Reading an antibody interface with an RNA-binding S4 domain

The starting design is an antibody Fv, with its heavy and light chains set against an RNA-binding S4 domain-containing protein from Sphingorhabdus sp.

Target: MRIDKLLFFLRFAKSRTLAQVWAESGHIRVNSRRVEKASLSIAIGDVITLPKGDAVVTFKLMSMPVRRGPACEAGLCYQLMD

Starting design: VH: QVQLQESGPGLVKPSETLSLTCTVSGGSILRLGGSWGWIRQPPGKGLEWIGSINPQLEASYNPSLKSRVTISVDTSKNQFSLKMNSMTAADTAVYYCARLDTRYSDSNPGRYNSYFDYWGQGTLVTVSS VL: QSALTQPPSVSGAPGQRVAISCTGSSANIGSRYGVHWYQQLPRTAPKLLIYGNNIRPSGVPDRFSGSQSGTSASLVITGLQPEDEADYFCQSRDTSLGVQVFGTGTKVTVL

Backbone model:
Amino acid sequence: MRIDKLLFFLRFAKSRTLAQVWAESGHIRVNSRRVEKASLSIAIGDVITLPKGDAVVTFKLMSMPVRRGPACEAGLCYQLMD
Amino acid sequence: QVQLQESGPGLVKPSETLSLTCTVSGGSILRLGGSWGWIRQPPGKGLEWIGSINPQLEASYNPSLKSRVTISVDTSKNQFSLKMNSMTAADTAVYYCARLDTRYSDSNPGRYNSYFDYWGQGTLVTVSS
Amino acid sequence: QSALTQPPSVSGAPGQRVAISCTGSSANIGSRYGVHWYQQLPRTAPKLLIYGNNIRPSGVPDRFSGSQSGTSASLVITGLQPEDEADYFCQSRDTSLGVQVFGTGTKVTVL
């Protein structure tokens, strides 16, 4: 799944357009590497680091979301890391 | 070069609502990232964080103020705003807008950013009848 | 609510060394977010001086240095100059409360 779609489905981004700008502006890391393209393909097991609120969060993708569902559904797809 | 400027009334009556706006120039709120915050300083006293919001509309507030504070962002105007209800004389302060850098640090591996790197010049708000 | 503890004032003559302590907890100073320092000259906005415990932004003289150990941090000014007379604040994110916390502030006086 593309990173921009993933961030939208997991509710880290309000829209795909915002997720695209976020990824292209260098605010996201996948497996410790800076994301340069919003089309970067994400697989289960990838580790994503991004801003959340006024903090920085890192999570591991455990399953692929099938839609932008409620927050509880999105939360089942990833595991927060320290 | 990124600049922040506060605007709004310098005088507010007790029990009324303070409304301040911060205009960002030299960069886009959306593309710069981080969170956009408000900090106040009573005359001759220390700094107090009021709250912050990111372009994804995720807001964080000082628990002591949360019940009467709202921070909002308008990315199309490149602005963010503070509303604080029920003002009292104790709320007389210089109000600063600032950018909170919350990005993953390239220069400090294994650390997370959480510091204010851009500040407005501040605006004095006096609460008086 | 809670603030990081700083001494109210420190002083030194030109050319001397002064140190400013900042004391907190493992949830703030001791966290991955670390401690940051701001200089506030009279009637001006604060300016970022040190971030990430010990990193100087571009344009900050190397006579300013920071350190952190456990739940405490220190800002050191060597070769004290008259223009260093200002208020200094530490700041950290408190990870237990999810808030930004400033220190109580320290006035540096150049004698």
């Amino acid at each position: 799944m593309r990173i921009d779609k993933l961030l939208f489905f997991l509710r880290f981004a309000k829209s795909r357009t915002l997720a695209q700008v976020w990824a292209e502006s260098g605010h996201i890391r996948v497996n410790s590497r800076r994301v340069e393209k919003a089309s970067l393909s994400i697989a289960i097991g990838d580790v994503i680091t991004l801003p959340k609120g006024d903090a920085v969060v890192t999570f591991k993708l455990m399953s692929m979301p099938v839609r932008r569902g409620p927050a509880c559904e999105a939360g089942l797809c990833y595991q927060l890391m320290d | 070069q990124v600049q922040l400027q506060e605007s709004g009334p310098g005088l507010v009556k007790p029990s009324e609502t303070l409304s301040l706006t911060c205009t960002v120039s030299g960069g886009s709120i959306l593309r710069l990232g981080g969170s956009w915050g408000w900090i106040r300083q009573p005359p001759g006293k220390g700094l107090e964080w009021i709250g912050s919001i990111n372009p994804q509309l995720e807001a964080s507030y000082n628990p002591s103020l949360k019940s009467r504070v709202t921070i909002s962002v308008d990315t199309s105007k490149n602005q963010f705003s503070l509303k604080m209800n029920s003002m009292t004389a104790a709320d007389t302060a210089v109000y600063y807008c600032a950018r909170l850098d919350t990005r993953y640090s390239d220069s400090n591996p294994g650390r997370y950013n959480s510091y204010f790197d851009y500040w407005g010049q501040g605006t004095l708000v006096t609460v008086s009848s | 609510q809670s603030a990081l503890t700083q001494p109210p004032s420190v002083s030194g003559a030109p050319g001397q060394r002064v140190a400013i302590s900042c004391t907190g907890s493992s949830a703030n100073i001791g966290s991955r977010y670390g401690v940051h320092w701001y200089q506030q000259l009279p009637r001006t906005a604060p300016k970022l001086l040190i971030y990430g415990n010990n990193i100087r932004p571009s344009g900050v003289p190397d006579r300013f240095s920071g350190s952190q150990s456990g739940t405490s941090a220190s800002l050191v000014i060597t070769g004290l100059q008259p223009e260093d007379e200002a208020d200094y604040f530490c700041q950290s994110r408190d990870t237990s409360l999810g808030v930004q916390v400033f220190g109580t502030g320290t006035k540096v006086t150049v004698l």

Numbering is sequential along each chain. Heavy CDR-H1 and CDR-H2 reach toward target Leu18 and Trp22, while CDR-H3 lies across His27, Arg29 and Val56. Both chains meet the target loop around Gly53 and Asp54. Nothing here is measured: the structures are modelled, and each effect comes from comparing predicted interfaces. Every variant is built on the baseline, the best design so far.

1. Q: What does heavy S52K + light Y33N do? A: Predicted binding is greatly reduced. Heavy Ser52 sits at the edge of target Asp54, while light Tyr33 rests on Ala55 and hydrogen-bonds to the Val56 backbone. The variant cannot be placed reliably. Lysine may be too long, or asparagine too short to replace the ring.

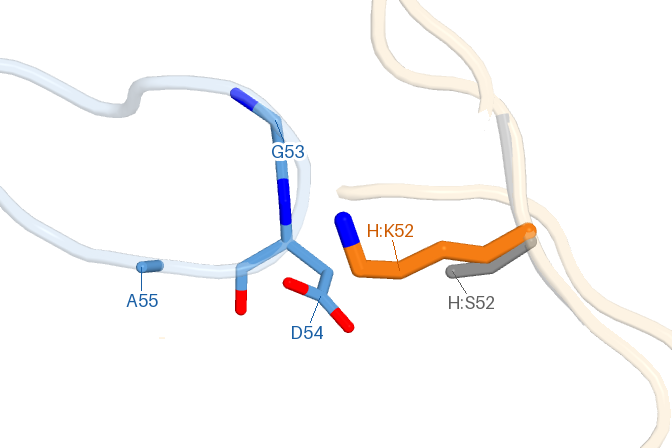
Heavy S52K, overlaid on the earlier pose near Gly53, Asp54 and Ala55, with the old side chain gray, the new orange and target residues blue. Here and below, any dashes link polar atoms that lie close in one sampled model; the description keeps to bonds found in a majority of the models.

2. Q: How does heavy Y112W + light R93N fare? A: It is expected to reduce affinity. In the baseline, heavy Tyr112 covers target Val56 and hydrogen-bonds to Thr58, and light Arg93 forms a salt bridge with Asp54. Tryptophan lacks the hydroxyl and asparagine the charge and reach, but the new arrangement is too uncertain to interpret.

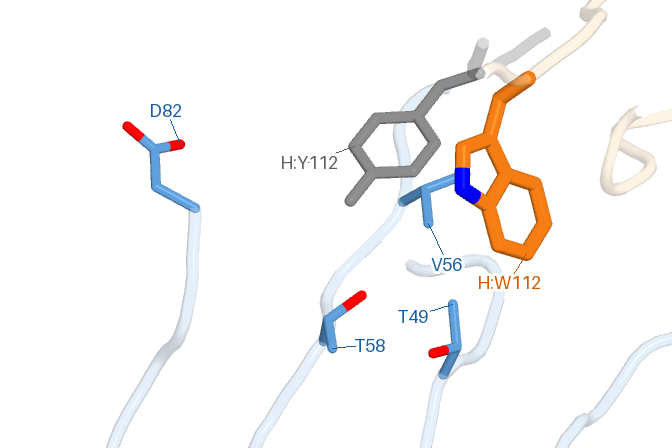
Heavy Y112W near target Thr49, Val56, Thr58 and Asp82.

3. Q: What about heavy G34Y + Y104F? A: Predicted binding is improved, and this becomes the baseline. Heavy Tyr104 lies against target Arg29 and Thr49; phenylalanine also reaches His27, Ile28 and Val56, perhaps settling more easily without a hydroxyl. Heavy Tyr34 makes no lasting contact, but nearby Leu32 now meets target Trp22 and Ile28, so either swap could contribute.

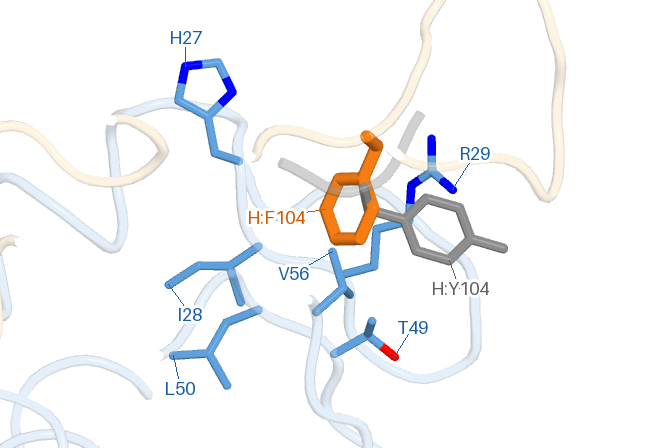
Heavy Y104F among target His27, Ile28, Arg29, Thr49, Leu50 and Val56.

4. Q: Where does heavy S35K + D106E lead? A: This variant is expected to be a much weaker binder. Heavy Ser35 hydrogen-bonds to target Asp54, and heavy Asp106 pairs with Arg34. The longer replacements yield no dependable pose, suggesting that complementary charge is insufficient without a geometric fit.

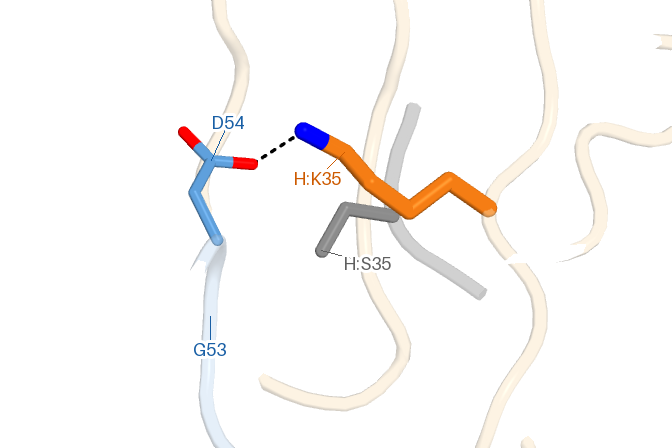
Heavy S35K beside target Gly53 and Asp54.

5. Q: What follows from heavy S52L + E58I? A: The pair is predicted to be harmful. Heavy Leu52 presses against target Asp54, but heavy Ile58 gives up glutamate's salt bridge to Lys52. Trading a charge pair for hydrocarbon beside a carboxylate is probably a poor exchange.

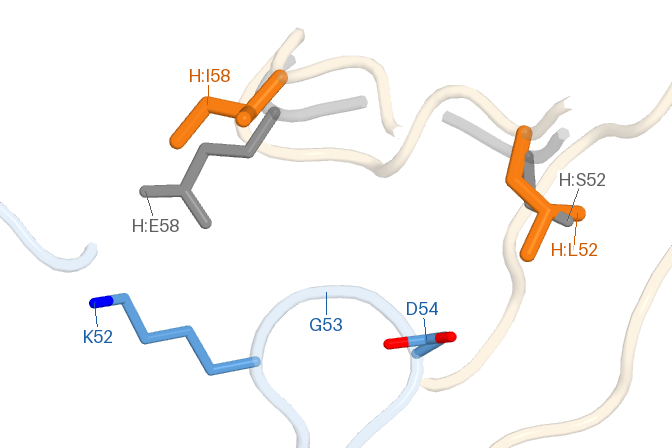
Heavy E58I and S52L near target Lys52, Gly53 and Asp54.

6. Q: And heavy L32F + Q56Y? A: These swaps are expected to reduce affinity sharply. Heavy Leu32 nestles among target Trp22, Ile28 and Pro51, while heavy Gln56 touches Trp22 and hydrogen-bonds to the Pro51 backbone. The added rings may crowd this shared space, though no trustworthy pose emerges to confirm it.

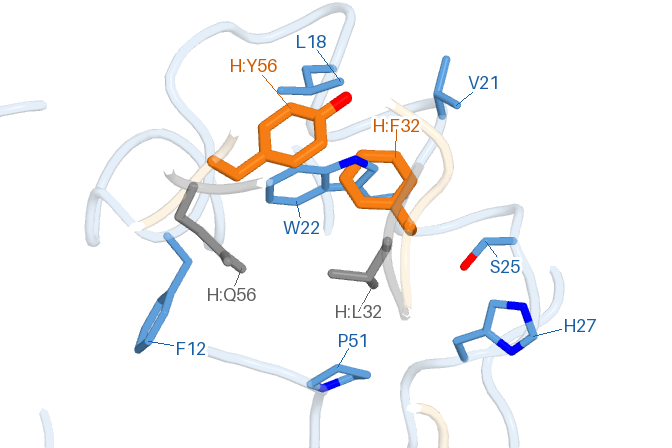
Heavy L32F and Q56Y, overlaid on the earlier pose near target Phe12, Leu18, Trp22, His27 and Pro51.

7. Q: What happens with heavy L30W + light Y33W? A: Predicted binding is strongly reduced. Heavy Leu30 makes a backbone hydrogen bond to target Trp22, and light Tyr33 bonds to the Val56 backbone. Bulky indoles could disturb either contact, but the variant's placement is unresolved.

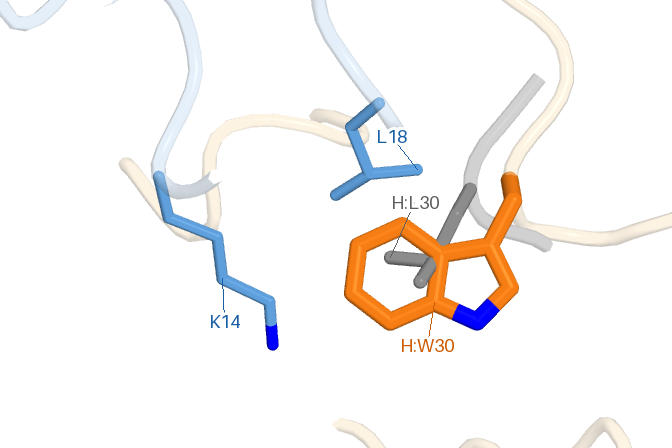
Heavy L30W near target Lys14 and Leu18.

8. Q: How does heavy S105D + light R32K compare? A: It is expected to enhance affinity and becomes the baseline. Neither position holds a steady target contact, before or after. Heavy Phe104 gains target Leu50 and Pro51, and heavy Gln56 moves its hydrogen bond from Pro51 to Gly53. The benefit seems indirect, and the contacts leave its cause open.

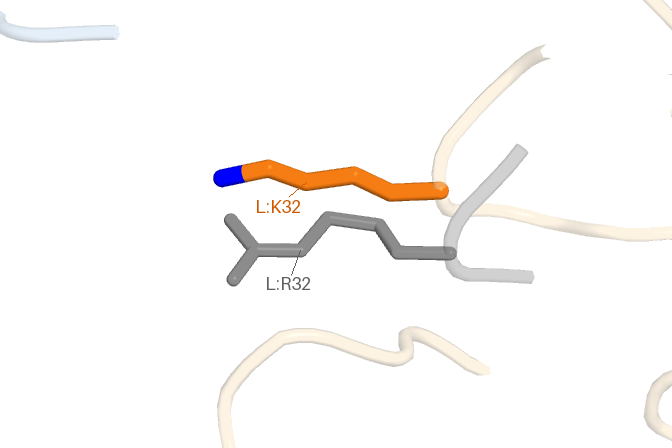
Light R32K, with no target residue close enough to draw.

9. Q: What comes of heavy R103L + D106G? A: The variant is expected to be a far weaker binder. Leucine at heavy 103 keeps arginine's contact with target His27, but glycine at 106 abandons the salt bridge, in this baseline to Arg29. That loss, perhaps with a looser CDR-H3, is the likelier cause.

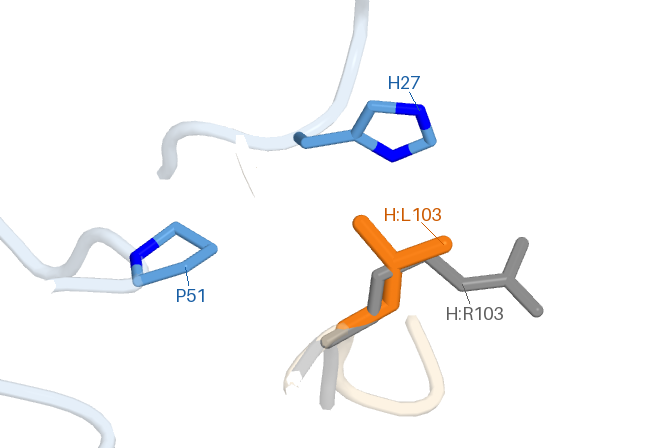
Heavy R103L near target His27 and Pro51.

10. Q: What does heavy T102I + S114T do? A: The pair is predicted to be helpful and is carried forward. Heavy Thr102 contacts target Asp54; isoleucine adds Pro51, whose nonpolar ring plausibly suits it. Heavy Thr114, like serine, only grazes Asp54. Heavy Ser52 and Arg103 also gain hydrogen bonds, although Phe104 leaves target Leu50 and Pro51.

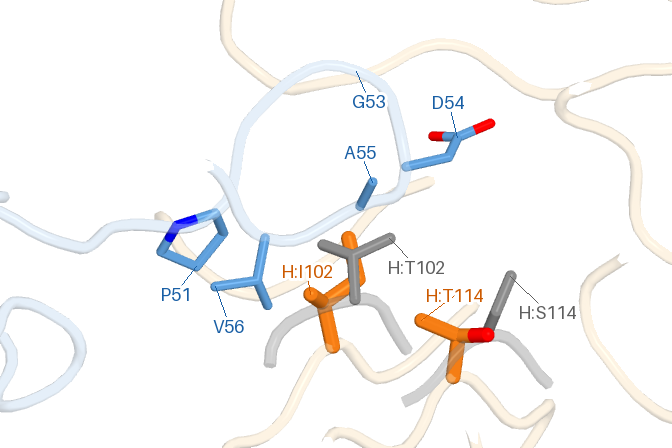
Heavy T102I and S114T near target Pro51, Gly53, Asp54, Ala55 and Val56.

11. Q: What about heavy S35T + Y115L? A: Predicted binding is reduced. Heavy Thr35 touches target Asp54 but loses serine's hydrogen bond, and heavy Arg103 lets go of His27. Neither residue at heavy 115 contacts the target steadily, so any effect there may involve loop support.

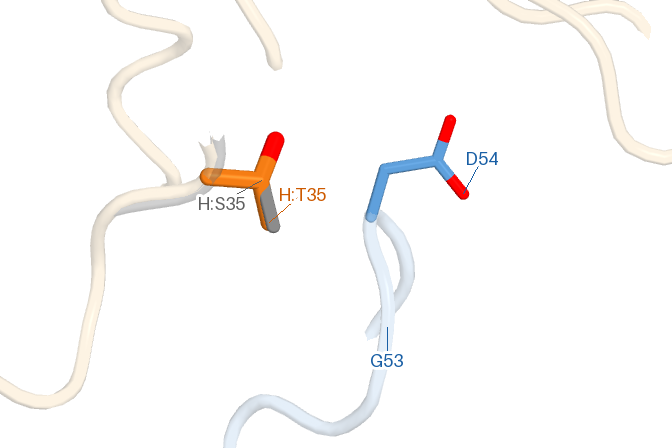
Heavy S35T beside target Gly53 and Asp54.

12. Q: How does heavy I29L + N54D + light I55E fare? A: It is expected to be a stronger binder and becomes the baseline. Heavy Asp54 keeps asparagine's contact with target Gly53 and adds a backbone hydrogen bond; the other swapped positions make no persistent contact. Around target Asp54, heavy Trp49 moves in and light Arg93 regains its salt bridge, while heavy Ser35 and Ser52 lose hydrogen bonds. The credit cannot be divided.

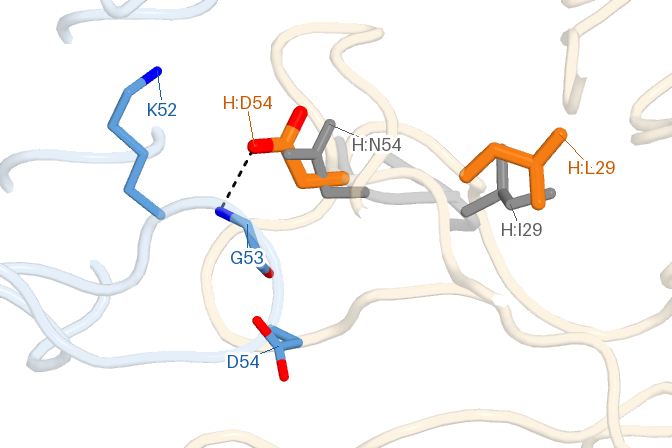
Heavy N54D and I29L near target Lys52, Gly53 and Asp54.

13. Q: And heavy S52T + light R93F? A: Predicted binding is essentially unchanged, so the baseline stays. Light Phe93 still covers target Asp54 and Ala55 but cannot form arginine's salt bridge. Heavy Thr52 hydrogen-bonds to Asp54, which serine only skirts, possibly offsetting the loss.

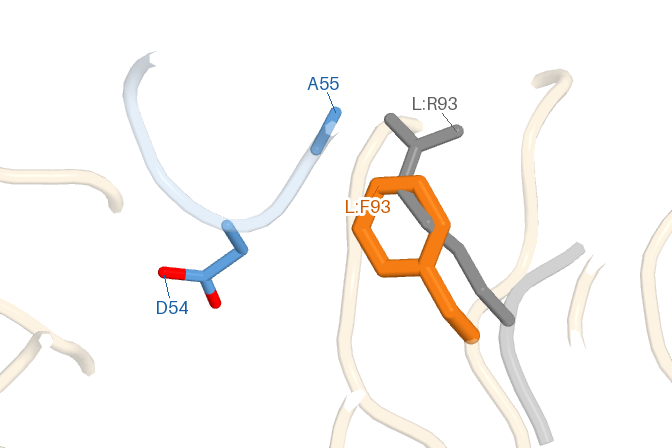
Light R93F beside target Asp54 and Ala55.

14. Q: What follows from heavy L32F + S60E + light R93Y? A: The combination is expected to reduce affinity. Heavy Phe32 keeps leucine's neighbors and adds target Leu50, but light Tyr93 loses Asp54, retaining only Ala55. Heavy Glu60 also loses serine's faint contact with Asp54, possibly through charge repulsion. Poorer coverage of that aspartate may outweigh the extra packing.

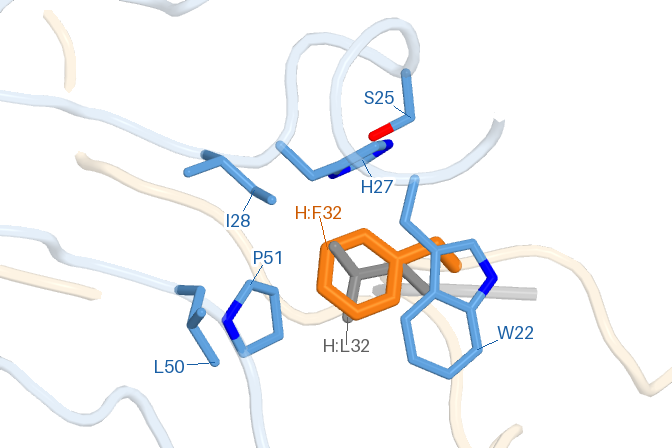
Heavy L32F among target Trp22, Ser25, His27, Ile28, Leu50 and Pro51.

15. Q: Where does heavy L57M + Y112T lead? A: These swaps are predicted to be harmful. Heavy Met57, like leucine, merely brushes target Lys14. Heavy Thr112 still meets Val56, but light Tyr33 loses its hydrogen bond there, suggesting that the ring at 112 helps organize this edge.

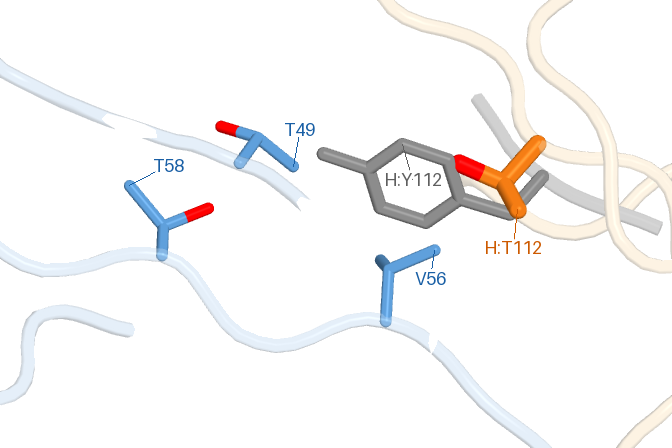
Heavy Y112T near target Thr49, Val56 and Thr58.

16. Q: What happens with heavy L30I + R31L + S60N? A: The set is predicted to be harmless, with no clear gain, and is not retained. Heavy Ile30 preserves the backbone bond to target Trp22 and adds Leu18; heavy Leu31 and Asn60 remain peripheral. Heavy Asp54 gains a salt bridge to target Lys52, yet more contacts need not mean better predicted binding.

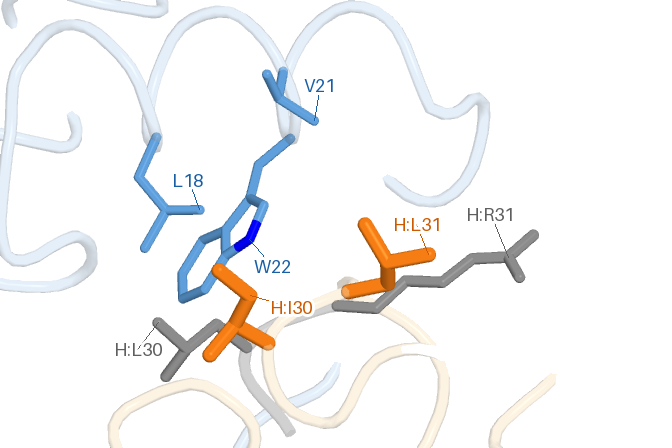
Heavy L30I and R31L near target Leu18, Val21 and Trp22.

The best design is variant 12, carrying heavy I29L + G34Y + N54D + T102I + Y104F + S105D + S114T and light R32K + I55E. Its modelled interface is confident, and it is expected to bind far more strongly than the start.

Final design: VH: QVQLQESGPGLVKPSETLSLTCTVSGGSLLRLGYSWGWIRQPPGKGLEWIGSIDPQLEASYNPSLKSRVTISVDTSKNQFSLKMNSMTAADTAVYYCARLDIRFDDSNPGRYNTYFDYWGQGTLVTVSS VL: QSALTQPPSVSGAPGQRVAISCTGSSANIGSKYGVHWYQQLPRTAPKLLIYGNNERPSGVPDRFSGSQSGTSASLVITGLQPEDEADYFCQSRDTSLGVQVFGTGTKVTVL

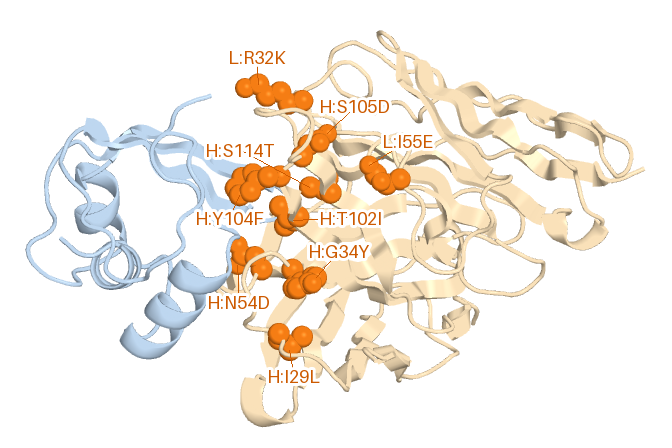
The final complex, target pale blue and binder pale orange, with side chains that differ from the start as orange spheres.

What does this target want? Because the swaps come in groups, individual preferences remain inferences. The predictions favor nonpolar side chains over target Trp22, His27, Ile28 and Pro51, supplied by heavy Leu32, Ile102 and Phe104. They favor acids at heavy 58 and 106, facing target Lys52 and Arg29, and tyrosines at heavy 112 and light 33 beside Val56.

Around target Gly53 and Asp54, they favor compact polar residues: heavy Ser35, Asp54, and serine or threonine at 52. Light Arg93 supplies a salt bridge, although phenylalanine is tolerated alongside heavy Thr52. The predictions disfavor variants that put lysine at heavy 35 or 52, add rings at heavy 30, 32 or 56, replace either flanking tyrosine, or alter heavy Asp106.